The surface our nanobody covered lay mostly on two helical stretches of the nitrogen regulatory protein P-II from Alphaproteobacteria, and on a neighboring loop. It offered a patch of leucines bordered by charged and polar side chains. Every structure here was modeled, and every statement about binding was a prediction from those models, not a measurement.

Our target was: MSISATQRVRIEILVDAPLVRLVVATAKEAGVTGYTLVRALGGEGAGGAWREDRVTGAADTKMIFLSVTTTEVADQLVEAFTPLLDSHRLIVWRSMVEVIRSEKF

The starting binder, numbered sequentially along its chain, was: QVQLQESGGGLVQAGGSLRLSCKASGIILDRSFVTWYRQAPGKERELVALIFDEDDTSTVDSVKGRFTISRDNVQNTVYLEMNNLKPEDTAVYYCNAFDVKRAADYWGQGTQVTVSS

Computed backbone of the complex, before any changes:
Amino acid sequence: MSISATQRVRIEILVDAPLVRLVVATAKEAGVTGYTLVRALGGEGAGGAWREDRVTGAADTKMIFLSVTTTEVADQLVEAFTPLLDSHRLIVWRSMVEVIRSEKF
Amino acid sequence: QVQLQESGGGLVQAGGSLRLSCKASGIILDRSFVTWYRQAPGKERELVALIFDEDDTSTVDSVKGRFTISRDNVQNTVYLEMNNLKPEDTAVYYCNAFDVKRAADYWGQGTQVTVSS
Repeated sequence: MSISATQRVRIEILVDAPLVRLVVATAKEAGVTGYTLVRALGGEGAGGAWREDRVTGAADTKMIFLSVTTTEVADQLVEAFTPLLDSHRLIVWRSMVEVIRSEKF
Repeated sequence: QVQLQESGGGLVQAGGSLRLSCKASGIILDRSFVTWYRQAPGKERELVALIFDEDDTSTVDSVKGRFTISRDNVQNTVYLEMNNLKPEDTAVYYCNAFDVKRAADYWGQGTQVTVSS
């Protein structure tokens, strides 16, 4: 069995936890077929610090949507999120990656 | 032309209640993600509640149990029922609607809520 490496685009979206359903619905409409949701523990941005109190274990208020997809789907996804960027405080970034066993992506 | 109009704000004493309305024309709200945001002076706009359909709602932890979001499809209106209001709830409240299929985002002008102690 030979192992191949294929180029894909890794997309990540930092979003307020209540808006996750909107992000997932928008991503599916753009053609995303697989994703992972990651809980964010805290951070700091232009609006100041935000974080869950690690001593008490209080609930995290932000999530990261993570997907590895084709360039074509990634472009469609970025276009779909454009009107949401400022108004819903989504942070979107992407990078080129090589994936191993591309049938999973 | 799409328009969203918030109403129902005002001055209320702590512990009181208000019901905000977001009435739409030019779009059908039951096909949109509808979000209430609020912004206090000098602060960033923050998420309060979201509805997609009657059973698909969310609220942020700071208002959970006090605020309820709902929709009346006949009136094409989304409501925010705010109970047990606190001075920290004082803000301008904004309604937003996002149509996923069109990738279209719409905002209202806002309604002031002021909670006195």

At the outset, binder F33, L47, L50 and F98 covered the leucines, while binder D56 and E44 formed salt bridges with target R21 and R89. Each mutant was built on the best design so far, the reference, and compared with it.

We began with S to V at position 32, in CDR1, and predicted affinity improved. Neither residue kept a steady hold on the target, so the effect was presumably indirect; binder F98 did gain contact with target T26. This became the reference.

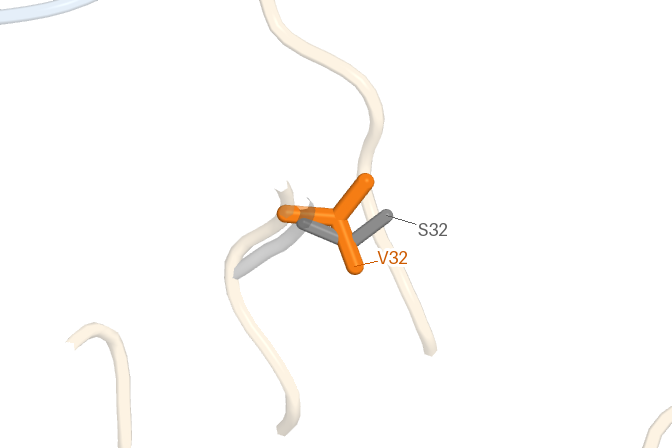
S to V at position 32, with the old side chain gray and the new orange; target residues, blue elsewhere, were too distant to draw. In every panel, a dashed line is a polar contact in that particular model; a bond that most other predictions lack is treated as absent in the text.

Next came L to F at position 50, F to H at 98 and V to K at 100, which together weakened predicted binding. Binder K100 made a salt bridge with target E29, and F50 still met target L19, but H98 lost target T26. Perhaps the charge pair could not repay poorer nonpolar packing. We kept the reference.

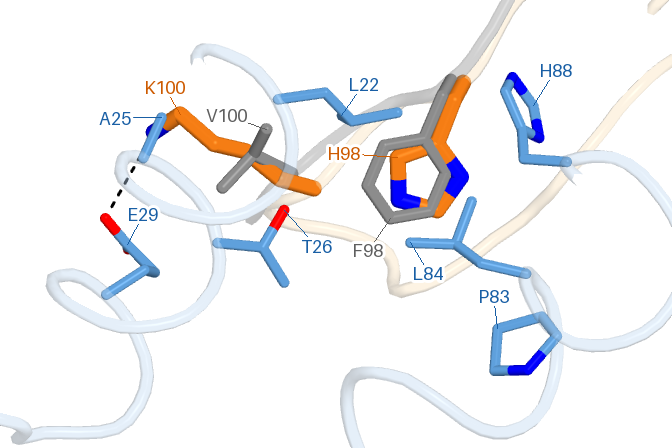
F to H at position 98 and V to K at 100, beside target L22, T26 and E29.

D to G at position 56, in CDR2, seemed to hurt modeled binding badly. The aspartate had paired with target R21, and glycine likely left that charge without a partner in this design. The mutant could not be placed reliably, and was dropped.

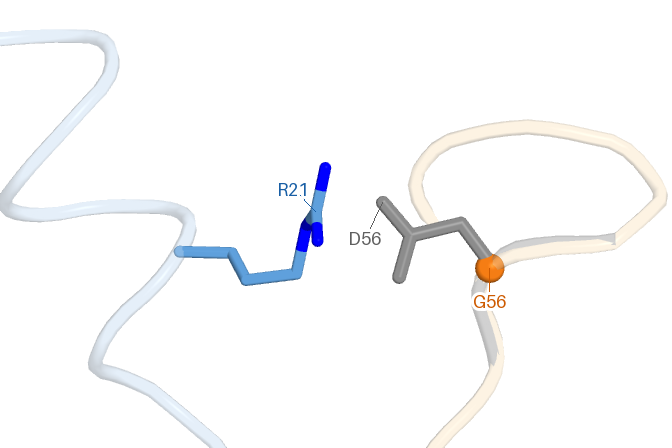
D to G at position 56, overlaid on the earlier pose near target R21.

With I to L at position 28, S to D at 58, A to R at 103 and D to L at 105, the binder was predicted to grip more tightly. Its R103 kept contact with target A80 and reached out to hydrogen-bond with Q76. Binder D58 stayed against target P18, L105 gave up a hydrogen bond to target S87, and L28 made no lasting contact. No swap could be credited alone, and all four went forward.

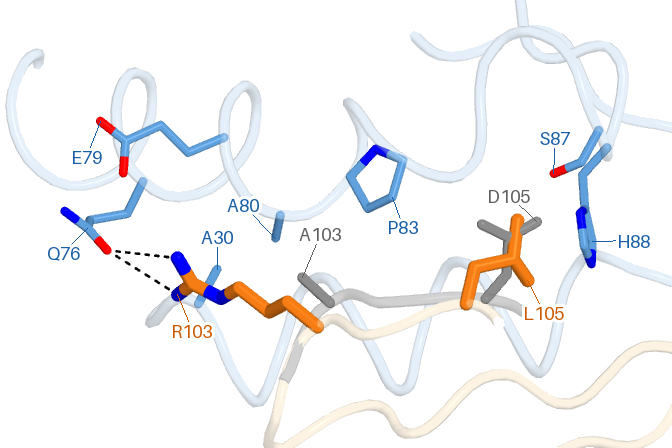
A to R at position 103 and D to L at 105, with target Q76, A80 and S87.

The mutant with F to Y at position 33, T to M at 59 and L to F at 105 came out behind in computed affinity. Binder F105 settled against target P83 and M59 only brushed the target, while Y33, in CDR1, lost target R21. The added hydroxyl may have shifted a well-seated ring. The reference stood.

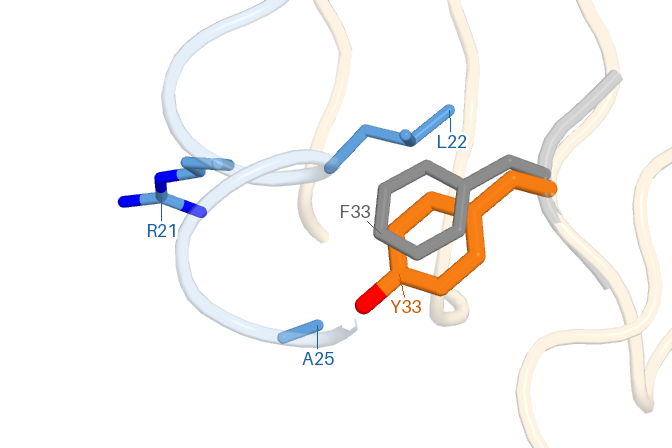
F to Y at position 33, facing target R21, L22 and A25.

With F to W at position 33, L to I at 50, K to H at 101 and R to Y at 103, predicted binding worsened. Binder W33 retained its partners, and both H101 and Y103 engaged target E29. Binder I50, however, merely grazed target L19, where leucine had rested; branching nearer the backbone may have fitted less well. None was kept.

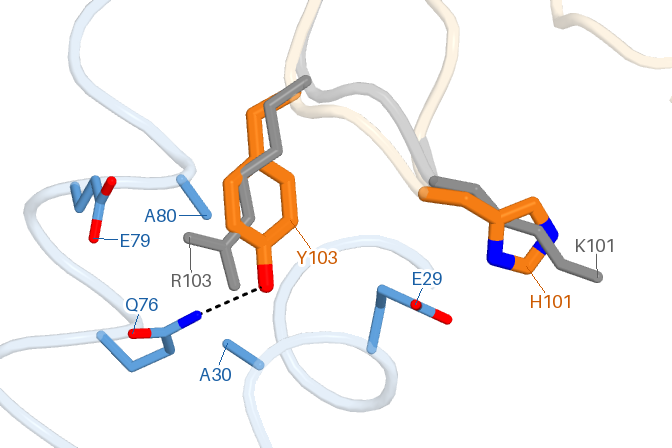
R to Y at position 103 and K to H at 101, near target E29, Q76 and A80.

For F to P at position 33 alone, the affinity prediction was a decline. Proline kept target L22 but lost R21 and A25, suggesting that the broad aromatic ring mattered for spanning this helix. Binder F33 stayed.

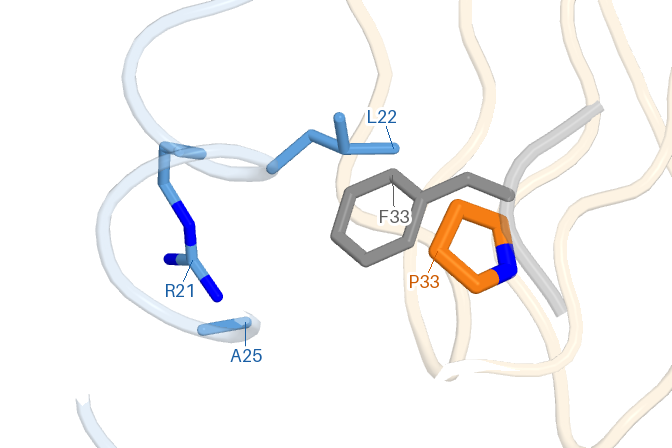
F to P at position 33, with target R21, L22 and A25.

Swapping F to Y at position 52, V to Q at 100 and L to Y at 105 greatly weakened predicted binding. Binder Q100 exchanged target A25 and E29 for T26, Y52 slipped from target R21, and Y105 met target P83. Binder Y37 also lost its packing against target H88. Polar glutamine may have been a poor substitute for compact valine. We stayed with the reference.

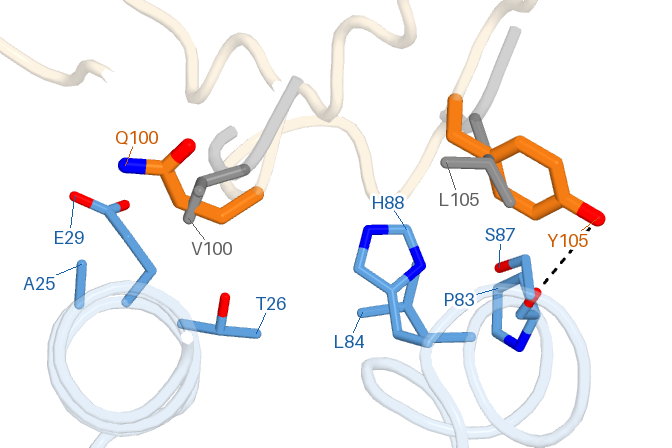
V to Q at position 100 and L to Y at 105, among target A25, T26, E29 and P83.

Combining F to A at position 52, D to G at 56 and D to H at 99 seemed to help modeled binding. Binder A52 and G56 only skimmed target R21, and H99 had no stable partner. Why was glycine tolerated now? Binder D58, acquired since the earlier attempt, took over the salt bridge to R21, which plausibly made D56 dispensable. Binder L50 also spread onto target R21 and L22. This became the reference.

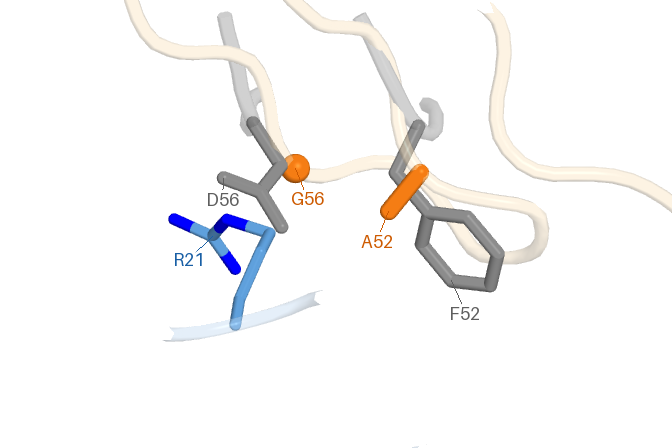
D to G at position 56 and F to A at 52, beside target R21.

The form with L to I at position 50, G to K at 56, N to A at 96 and F to L at 98 was expected to grip less tightly. Binder K56 put a positive charge beside target R21, and the bridge from binder D58 disappeared, consistent with repulsion. Binder I50 lost R21 too, L98 lost target P83, and A96 had no steady contact. These swaps were discarded.

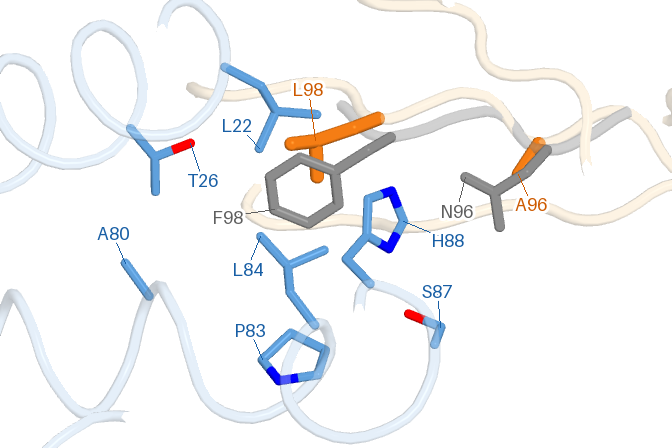
F to L at position 98 and N to A at 96, with target L22, P83, L84 and H88.

G to E at position 56, V to I at 100, K to R at 101 and R to A at 103 came out far behind in predicted affinity. Binder E56 and R101 bridged to target R21 and E29, and I100 added target A25. Against that, binder A103 lost target Q76 and E79, binder D58 lost its bridge, and binder L50 withdrew from target R21 and L22. New salt bridges apparently could not offset the disruption, and the reference remained.

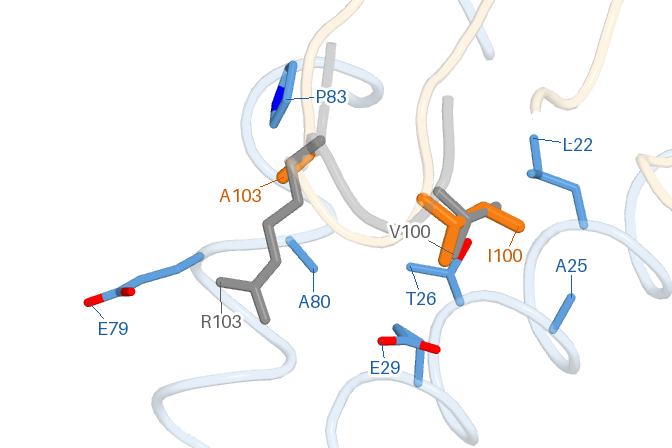
R to A at position 103 and V to I at 100, near target A25, E29, E79 and A80.

With G to H at position 56, F to Y at 98, R to A at 103 and L to K at 105, computed binding worsened sharply. The three replaced CDR3 residues had all touched the target, but no trustworthy arrangement emerged for the mutant, so contacts could not explain the drop. It was set aside.

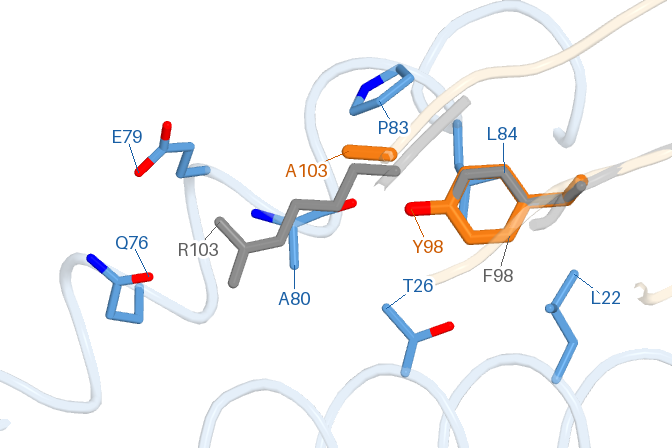
F to Y at position 98 and R to A at 103, overlaid on the earlier pose by target L22, E79 and L84.

For D to E at position 58, R to A at 103 and L to E at 105, predicted affinity showed little departure from the reference, which we retained. Binder E58 preserved the bridge to target R21. Binder A103 lost the arginine's polar links, while E105 gained a hydrogen bond to target S87, possibly in compensation.

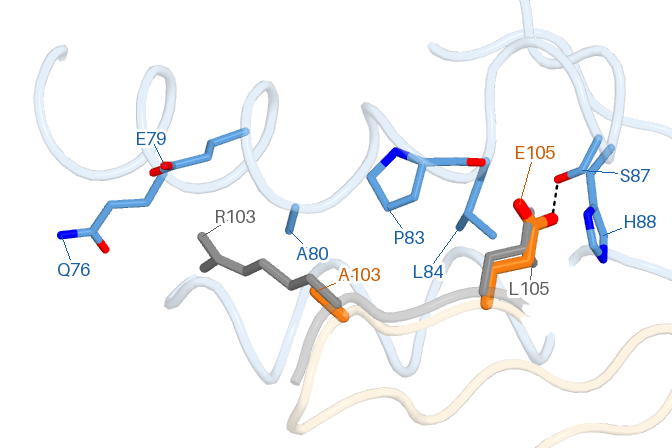
L to E at position 105 and R to A at 103, with target Q76, E79 and S87.

F to G at position 98, V to A at 100, K to G at 101 and R to L at 103 weakened predicted binding severely. Binder G98 left target L22, P83 and L84, A100 and G101 largely released target E29, and L103 offered only packing on target P83. Shrinking so much of CDR3 probably hollowed out the interface. Nothing went forward.

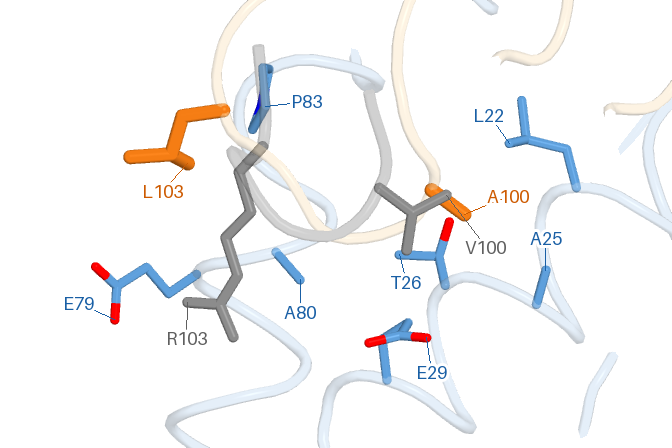
R to L at position 103 and V to A at 100, beside target A25, E29, E79 and P83.

F to S at position 98 alone seemed about neutral for modeled binding. Serine lost target P83 and L84 but kept L22 and hydrogen-bonded to target H88, as binder Y37 now did too. Polar contacts may have replaced what the ring supplied. The reference was unchanged.

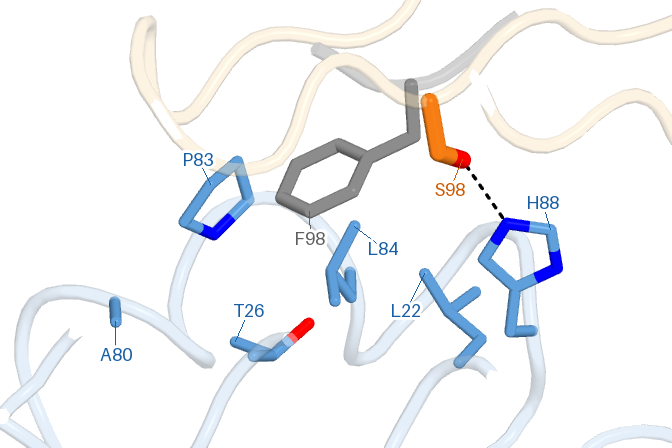
F to S at position 98, among target L22, P83, L84 and H88.

With T to Y at position 35, D to W at 58 and V to H at 100, the binder was predicted to grip far less tightly. Its Y35 and H100 gained packing, but W58 could not pair with the charge of target R21, which binder E54 picked up. Binder L50 lost target L19, and binder Y37 lost target H88. The bulkier rings may have crowded their neighbors, and none was kept.

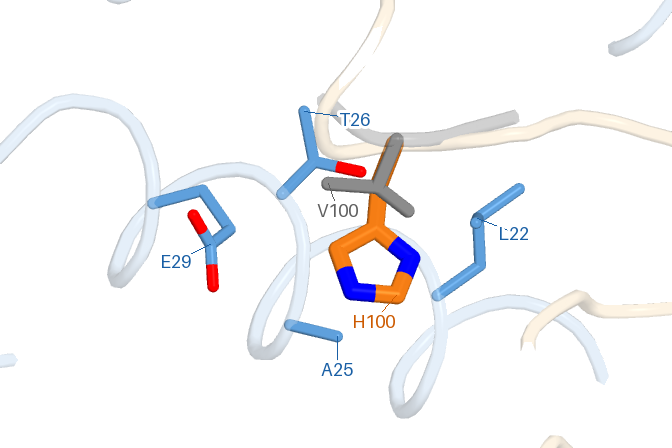
V to H at position 100, facing target L22, A25, T26 and E29.

The best design was therefore the ninth mutant, carrying V32, L28, D58, R103, L105, A52, G56 and H99. It was predicted to bind far better than the start, with moderate confidence in its interface.

Its sequence was: QVQLQESGGGLVQAGGSLRLSCKASGILLDRVFVTWYRQAPGKERELVALIADEDGTDTVDSVKGRFTISRDNVQNTVYLEMNNLKPEDTAVYYCNAFHVKRRALYWGQGTQVTVSS

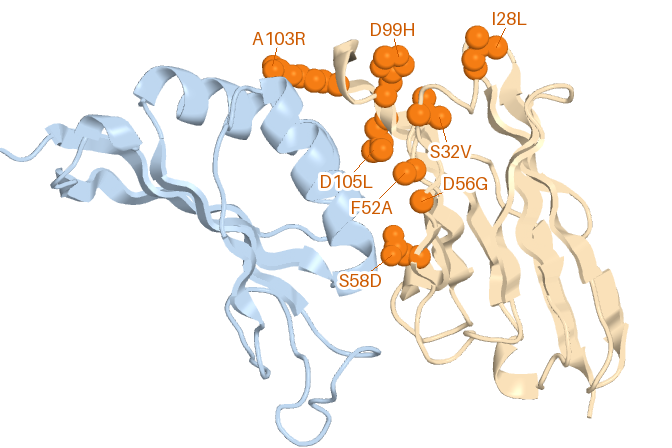
The whole final complex, target pale blue and binder pale orange, with side chains changed from the start as orange spheres.

So what did this target want? The predictions favored nonpolar cover for target L19, L22 and their neighbors, from phenylalanine at binder position 33, leucine at 50 and compact valine at 100, although only 33 was tested alone. They favored an acidic partner for target R21, from binder 56 or 58, with either aspartate or glutamate serving at 58. Binder framework residues Y37, E44, R45 and W107 held the target loop from D86 to R89, while binder L47 covered target P18 and L19.

Elsewhere they allowed choices: phenylalanine or serine at binder 98, and arginine at 103 reaching target Q76 and E79, though alanine was tolerated alongside binder E58 and E105. They disfavored proline at 33, leaving target R21 without an acid, and combinations that put a positive charge beside it, stripped CDR3 of side chains or added several bulky rings at once.